# Side-chain replacements in a minibinder for RidA

The target is the enamine deaminase RidA (YjgF/YER057c/UK114 family) from Betaproteobacteria.

Target sequence: MTVQFPTPEGLARGSYSHVAVVAGGRTLYVSGQVAVDASGKVVGATFAEQAEKVFDNLQAALAAGGAEFRHVVKLNTYVRDLTSAKVALLREIRARRFGGHLPASTLVGTPALVHENMMLEVEAVAVVE

Starting minibinder: MTLREKIKEISERAKGLKDLIEFLEYMEAVVNYEQEKGGKFTKKDLETLAKRLYKLADELYKDDKEKAKEFKKALKEYVEFIKSKLN

Modelled complex:
Amino acid sequence: MTVQFPTPEGLARGSYSHVAVVAGGRTLYVSGQVAVDASGKVVGATFAEQAEKVFDNLQAALAAGGAEFRHVVKLNTYVRDLTSAKVALLREIRARRFGGHLPASTLVGTPALVHENMMLEVEAVAVVE
Amino acid sequence: MTLREKIKEISERAKGLKDLIEFLEYMEAVVNYEQEKGGKFTKKDLETLAKRLYKLADELYKDDKEKAKEFKKALKEYVEFIKSKLN
Repeated sequence: MTVQFPTPEGLARGSYSHVAVVAGGRTLYVSGQVAVDASGKVVGATFAEQAEKVFDNLQAALAAGGAEFRHVVKLNTYVRDLTSAKVALLREIRARRFGGHLPASTLVGTPALVHENMMLEVEAVAVVE
Repeated sequence: MTLREKIKEISERAKGLKDLIEFLEYMEAVVNYEQEKGGKFTKKDLETLAKRLYKLADELYKDDKEKAKEFKKALKEYVEFIKSKLN
């Protein structure tokens, strides 16, 4: 298995990779994670609280497939009422949780999630040996 | 005084700072999360987090240095409050 994150010509640099190139390995497709507890109840009264729970749930889902955050090659983040402050805070959360690992990334606003109390959703693709 | 009560106090005094409450709530969430995992969040960890947030504040208010300074002053107040609660 090889995983490479080449720097494309002519594209601006960011706090993410533009491309992940994967050869071999076992691929994990991780369902979108939201801020719910084991009973399915939405938890977290603030965006920050829900974001922490979302990344905890993502970590648990990755672990079920034998992966850690360092194995993530693509991250998709969907945020209700996206603002520049929320973008900045999500960068901070990723830096803290992923360390120096920069997967390919999409971060967008969305008008709705499956329940009105959900503030964000994160899905991932990971690759392990 | 709780972390949440201090957020309310700071936010009421700085109503003109649109994104301040989001950053204060994030600091609270990180502290609570790390303490829930066994209380290993030190004053040094808090200072590292604070430096990252100060940089984000400068980026967020790059076109208004007076607001960036006011924003960071409010963040620093909360940092000192949290420090008083850590061992």

All structures here are computed, so every effect on binding is a prediction and not a measurement.

## 1. Phenylalanine 71 to alanine

Changing the binder's phenylalanine 71 to alanine ranks far lower than the starting design. Neither side chain at this helix 4 position keeps a steady hold on the target. Removing a large ring may leave a cavity in the binder's own fold, a cost that a new salt bridge from binder Arg4 to target Glu49 does not offset.

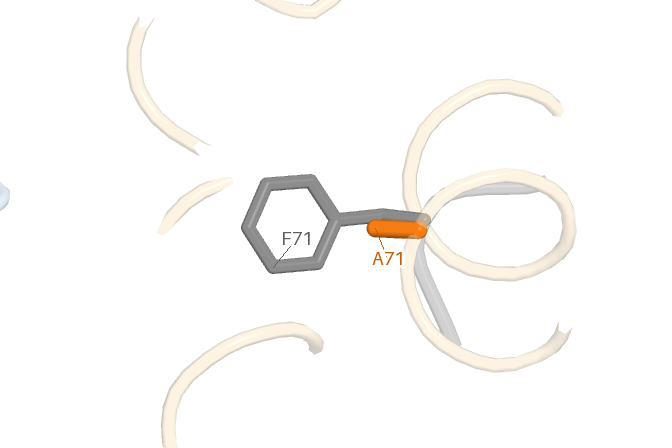
Phenylalanine 71 to alanine, with no target residue near enough to draw; close-ups show the old side chain in gray, the new in orange and target residues in blue. In every panel, a dashed line is a polar contact in that particular model; some don't hold up in repeat predictions, and the text doesn't count them.

## 2. Glutamate 22 to proline

Replacing glutamate 22 with proline, in the binder's helix 2, is predicted to be neutral. Glu22 rests against the target's Lys86, whereas proline only grazes its Leu89. Proline often disrupts helices, but this spot seems to tolerate both the ring and the lost contact. The starting design remains the current lead.

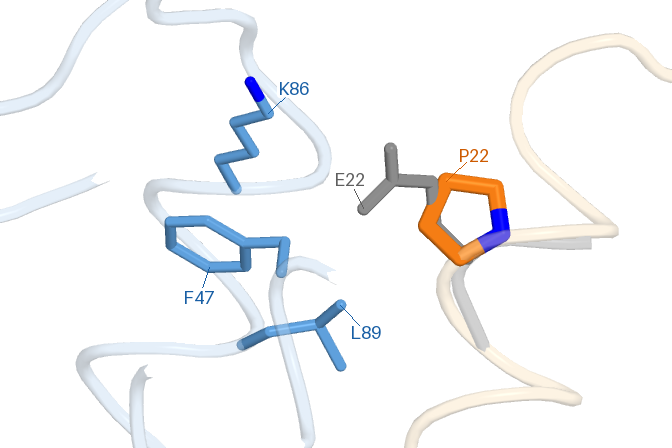
Glutamate 22 to proline, beside target Phe47, Lys86 and Leu89.

## 3. Tyrosine 26 to methionine

The candidate with tyrosine 26 changed to methionine scores below the current lead. From helix 2, Tyr26 lies against target Ala48, Leu89, Glu92 and Ile93 and hydrogen-bonds to Glu92 and Arg96. Methionine keeps the nonpolar contacts but loses those with the charged residues. Tyrosine probably suits this mixed surface because it combines a hydrophobic ring with a polar tip.

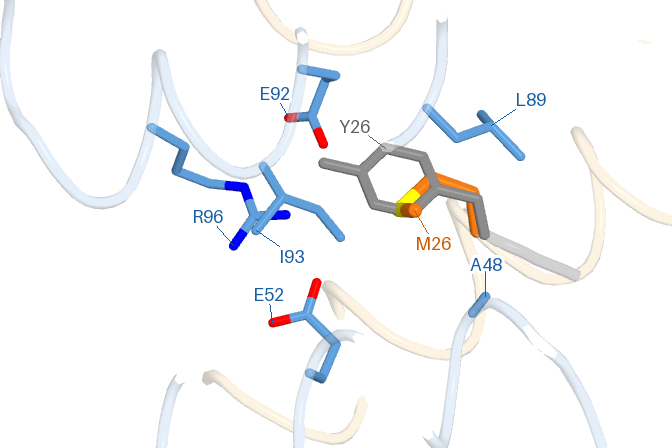
Tyrosine 26 to methionine, among target Ala48, Glu52, Leu89, Glu92, Ile93 and Arg96.

## 4. Alanine 29 to tyrosine

With alanine 29 changed to tyrosine, predicted binding is much weaker. The alanine's methyl group sits against target Ala48 and Glu49, while the tyrosine version cannot be placed reliably on the target. Helix 2 likely comes too close here to leave room for a ring.

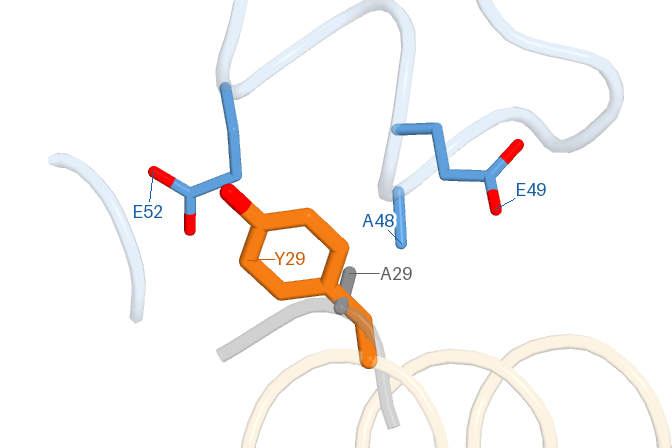
Alanine 29 to tyrosine, near target Ala48, Glu49 and Glu52.

## 5. Glutamate 25 to isoleucine

Glutamate 25 to isoleucine is predicted to be deleterious. Isoleucine keeps the glutamate's contact with Thr46, in a target loop, and also reaches Glu49. However, binder Ala29 loses touch with target Ala48 and Glu49, and binder Glu22 moves from Lys86 to Phe47. Isoleucine branches right beside the backbone, which may nudge helix 2 out of position.

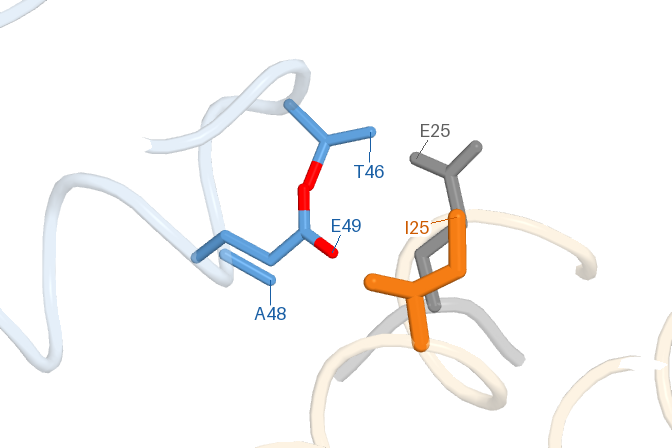
Glutamate 25 to isoleucine, with target Thr46, Ala48 and Glu49.

## 6. Leucine 53 to phenylalanine

Swapping leucine 53 for phenylalanine, in helix 3, ranks far below the current lead. The leucine only brushes target Leu89, and with phenylalanine the modeled complex becomes uncertain. A light contact need not mean spare room: the rigid ring may crowd the binder's own helices.

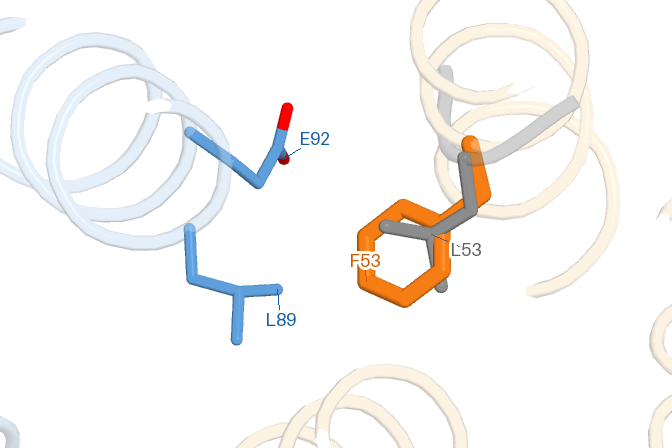
Leucine 53 to phenylalanine, near target Leu89 and Glu92.

## 7. Glutamate 25 to aspartate

Shortening glutamate 25 to aspartate leaves predicted binding about the same. Both acids touch target Thr46, so that contact apparently does not need the extra length. Farther along the helix, binder Tyr33 loses its hold on target Asp56 with no evident net cost. The starting design is kept.

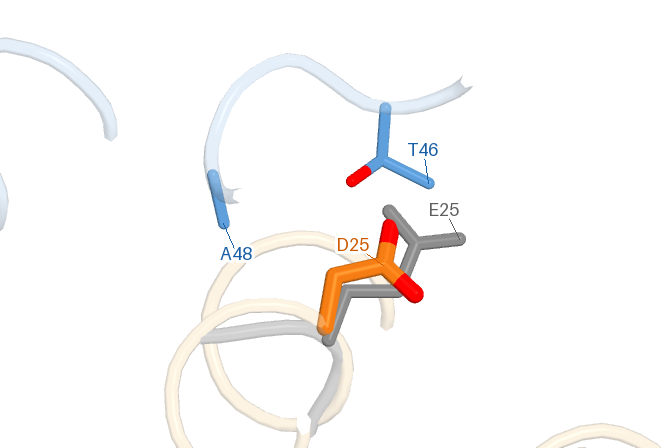
Glutamate 25 to aspartate, beside target Thr46 and Ala48.

## 8. Tyrosine 33 to asparagine

Tyrosine 33 to asparagine is predicted to stabilize the complex, and this candidate becomes the current lead. On helix 2, the tyrosine lies against target Asp56 and Arg97 and hydrogen-bonds to Asp56. Asparagine instead settles against Glu52 and hydrogen-bonds to both Glu52 and Asp56. Binder Lys37 also gains a salt bridge to Asp56, although it comes near the similarly charged Arg97. A compact amide seems to suit this acidic patch, donating hydrogen bonds while leaving space for the lysine.

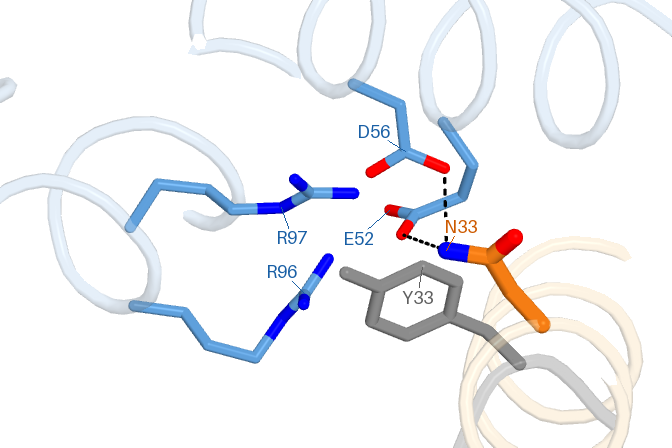
Tyrosine 33 to asparagine, among target Glu52, Asp56, Arg96 and Arg97.

## 9. Glycine 16 to asparagine

Changing glycine 16 to asparagine scores far below the current lead. This glycine lies in a binder loop with no lasting target contact, yet the replacement yields no dependable binding arrangement. The contacts do not explain this; perhaps the loop needs glycine's small size or backbone freedom.

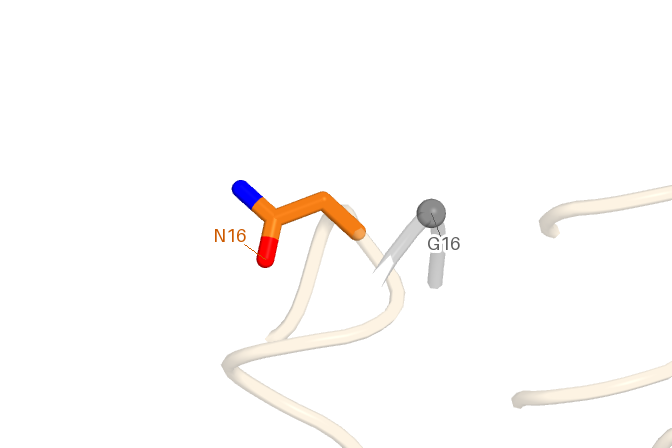
Glycine 16 to asparagine, overlaid on the earlier design's pose, with no target residue near enough to draw.

## 10. Leucine 53 to phenylalanine, alongside Asn33

Made in the design carrying Asn33, leucine 53 to phenylalanine is predicted to be strongly deleterious. Leucine now skims target Leu89 and Glu92, and phenylalanine again leaves the binder's placement unresolved. The repeat supports a local problem with fitting the ring.

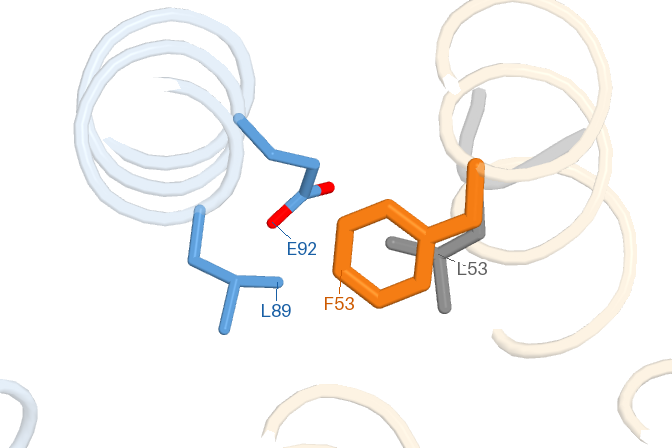
Leucine 53 to phenylalanine, overlaid on the earlier design's pose near target Leu89 and Glu92.

## 11. Leucine 49 to phenylalanine

The replacement of leucine 49 with phenylalanine ranks lower. Leucine, on helix 3, hardly reaches target Glu92, while the ring presses against it, and binder Arg4 gains a salt bridge to target Glu49. These gains do not account for the drop. An aromatic ring may fit poorly within the binder or beside the target's carboxylate.

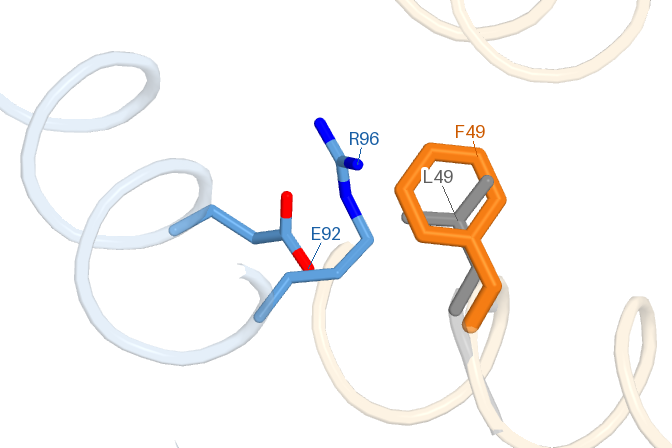
Leucine 49 to phenylalanine, beside target Glu92 and Arg96.

## 12. Glutamate 25 to leucine

Predicted binding is stronger when glutamate 25 becomes leucine, and the replacement joins Asn33 in the current lead. Contact with target Thr46 persists, binder Arg4 pairs with target Glu49, and binder Leu49 settles onto target Glu92.

Shedding a negative charge near target Glu49 may help, but isoleucine does that too, also gains the Arg4 bridge, and ranks lower. Leucine branches farther from the backbone and favors helices more, which could explain the difference. The comparison is imperfect because the isoleucine candidate still has Tyr33.

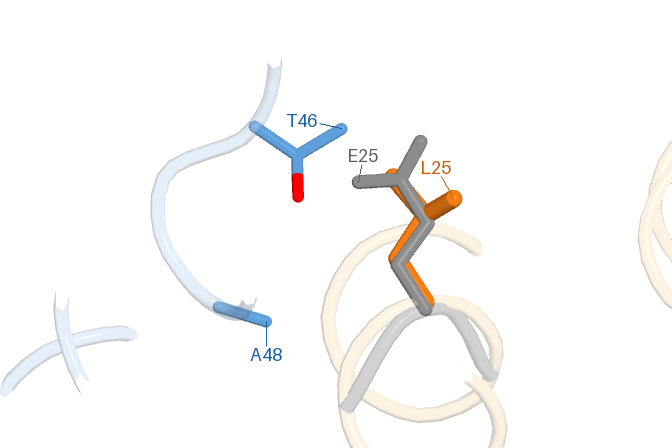
Glutamate 25 to leucine, beside target Thr46 and Ala48.

## 13. Glutamate 59 to arginine

Glutamate 59 to arginine is predicted to destabilize the complex. Neither residue makes steady target contact from this spot on helix 3. Elsewhere, binder Asn33 loses its hydrogen bond to target Glu52, and binder Lys37 and Leu49 lose packing against Asp56 and Glu92, respectively. The charge reversal may shift the binder, possibly through repulsion from target Arg91.

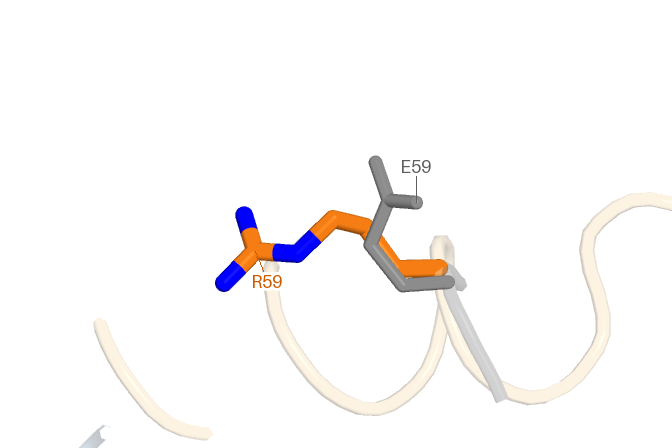
Glutamate 59 to arginine, with no target residue near enough to draw.

## 14. Leucine 56 to tyrosine

The candidate changing leucine 56 to tyrosine scores above the current lead and takes its place. Leucine, on helix 3, touches target Ala88 and Glu92; tyrosine keeps both and extends to Arg91. Its flat ring plausibly suits the long arginine side chain, while its hydroxyl tolerates the polar surroundings.

Binder Tyr26 also gains a hydrogen bond to the backbone of target Ile93, and binder Leu53 closes onto Glu92. These gains appear to outweigh binder Leu25 leaving Thr46 and binder Glu34 approaching the negatively charged target Glu52.

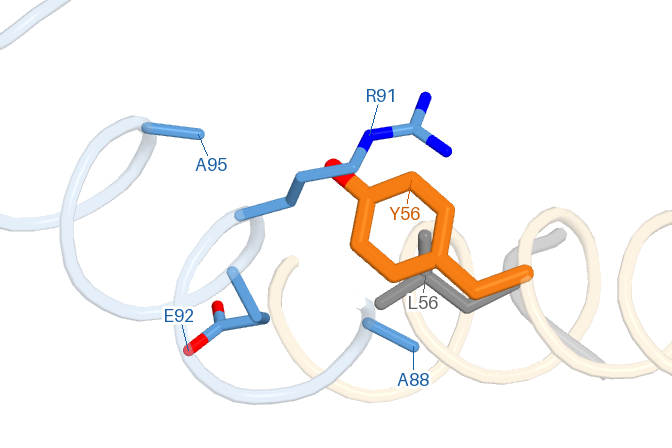
Leucine 56 to tyrosine, among target Ala88, Arg91, Glu92 and Ala95.

## 15. Arginine 4 to leucine

Turning arginine 4 into leucine makes predicted binding far weaker. Arg4 reaches from helix 1 to form a salt bridge with target Glu49, whereas leucine makes no stable target contact. Binder Asn33 also loses its packing on target Glu52 and its hydrogen bond to Asp56. The long, positive side chain likely helps seat the binder along this acidic stretch.

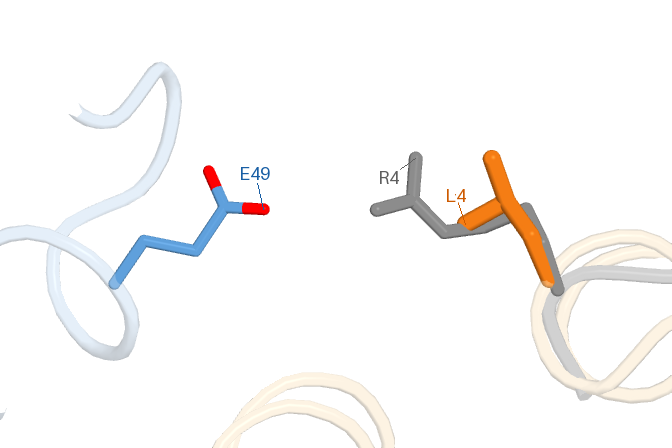
Arginine 4 to leucine, near target Glu49.

## 16. Arginine 52 to aspartate

Arginine 52 to aspartate ranks much lower than the current lead. From helix 3, the arginine lies along target Glu92 and Ala95 and forms a salt bridge with Glu92. Aspartate loses those contacts and sets a negative charge beside that glutamate, probably turning attraction into repulsion. A salt bridge between binder Glu59 and target Arg91 disappears too.

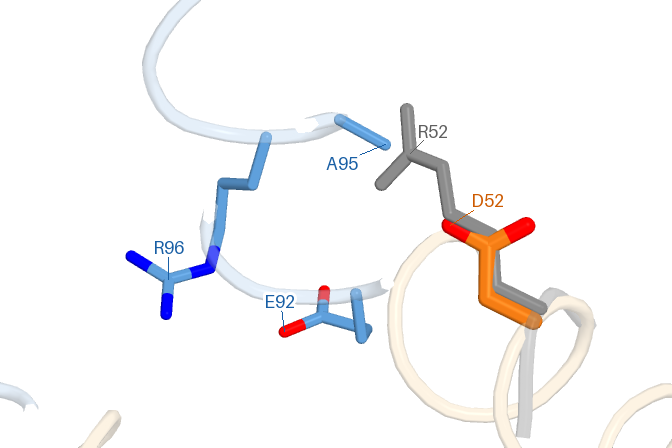
Arginine 52 to aspartate, with target Glu92, Ala95 and Arg96.

## 17. Leucine 49 to tyrosine

Replacing leucine 49 with tyrosine is predicted to destabilize the complex greatly. Tyrosine keeps leucine's contact with target Glu92 and adds Arg96. However, binder Tyr26 loses its hydrogen bond to the target's Ile93 backbone, and binder Asn33 loses its bond to Glu52. As with phenylalanine, the ring may be too bulky here, in this case disturbing helix 2.

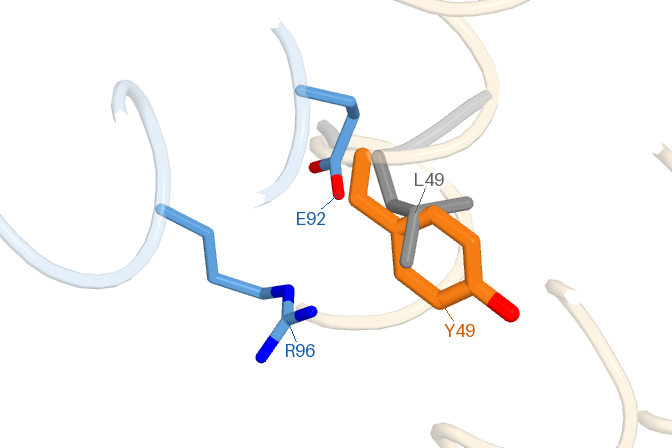
Leucine 49 to tyrosine, beside target Glu92 and Arg96.

## What RidA wants from a binder

The best design is candidate 14, which combines Leu25, Asn33 and Tyr56. It ranks far above the start, and its interface is predicted with confidence.

Final sequence: MTLREKIKEISERAKGLKDLIEFLLYMEAVVNNEQEKGGKFTKKDLETLAKRLYKYADELYKDDKEKAKEFKKALKEYVEFIKSKLN

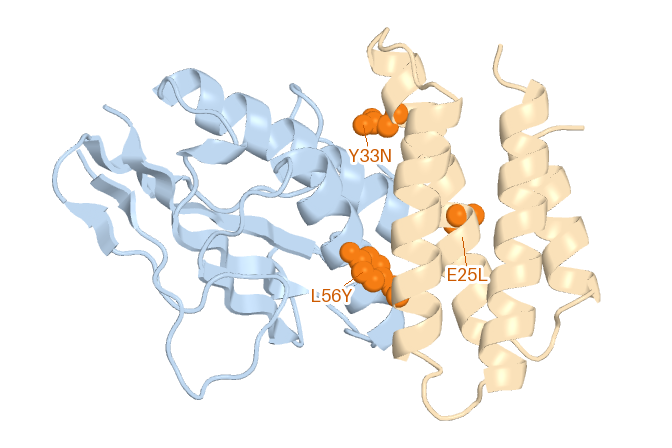
The final complex, with the target in pale blue, the binder in pale orange and side chains that differ from the start as orange spheres.

The predictions favor an interface carried by binder helices 2 and 3. At its center, Tyr26 supplies a ring for the target's Ala48, Leu89 and Ile93, along with hydrogen bonds to Glu92 and Arg96. Binder Phe23 adds nonpolar contact with Ala85 and Leu89, though it is never varied, and Tyr56 covers Ala88, Arg91 and Glu92.

Around that center, the target's acids are best met by positive or hydrogen-bonding binder side chains: Arg4 for Glu49, Arg52 for Glu92, and Asn33 for Glu52 and Asp56, with Lys37 assisting at Asp56. The models also prefer a small residue at binder position 29 and leucine at 25, 49 and 53.

They disfavor aromatic rings at binder positions 29, 49 and 53, isoleucine at 25, loss of the positive charge at 4, and charge reversals at 52 and 59. They also favor keeping the binder's Gly16 and Phe71, which make no steady target contact but probably support the shape that presents everything else.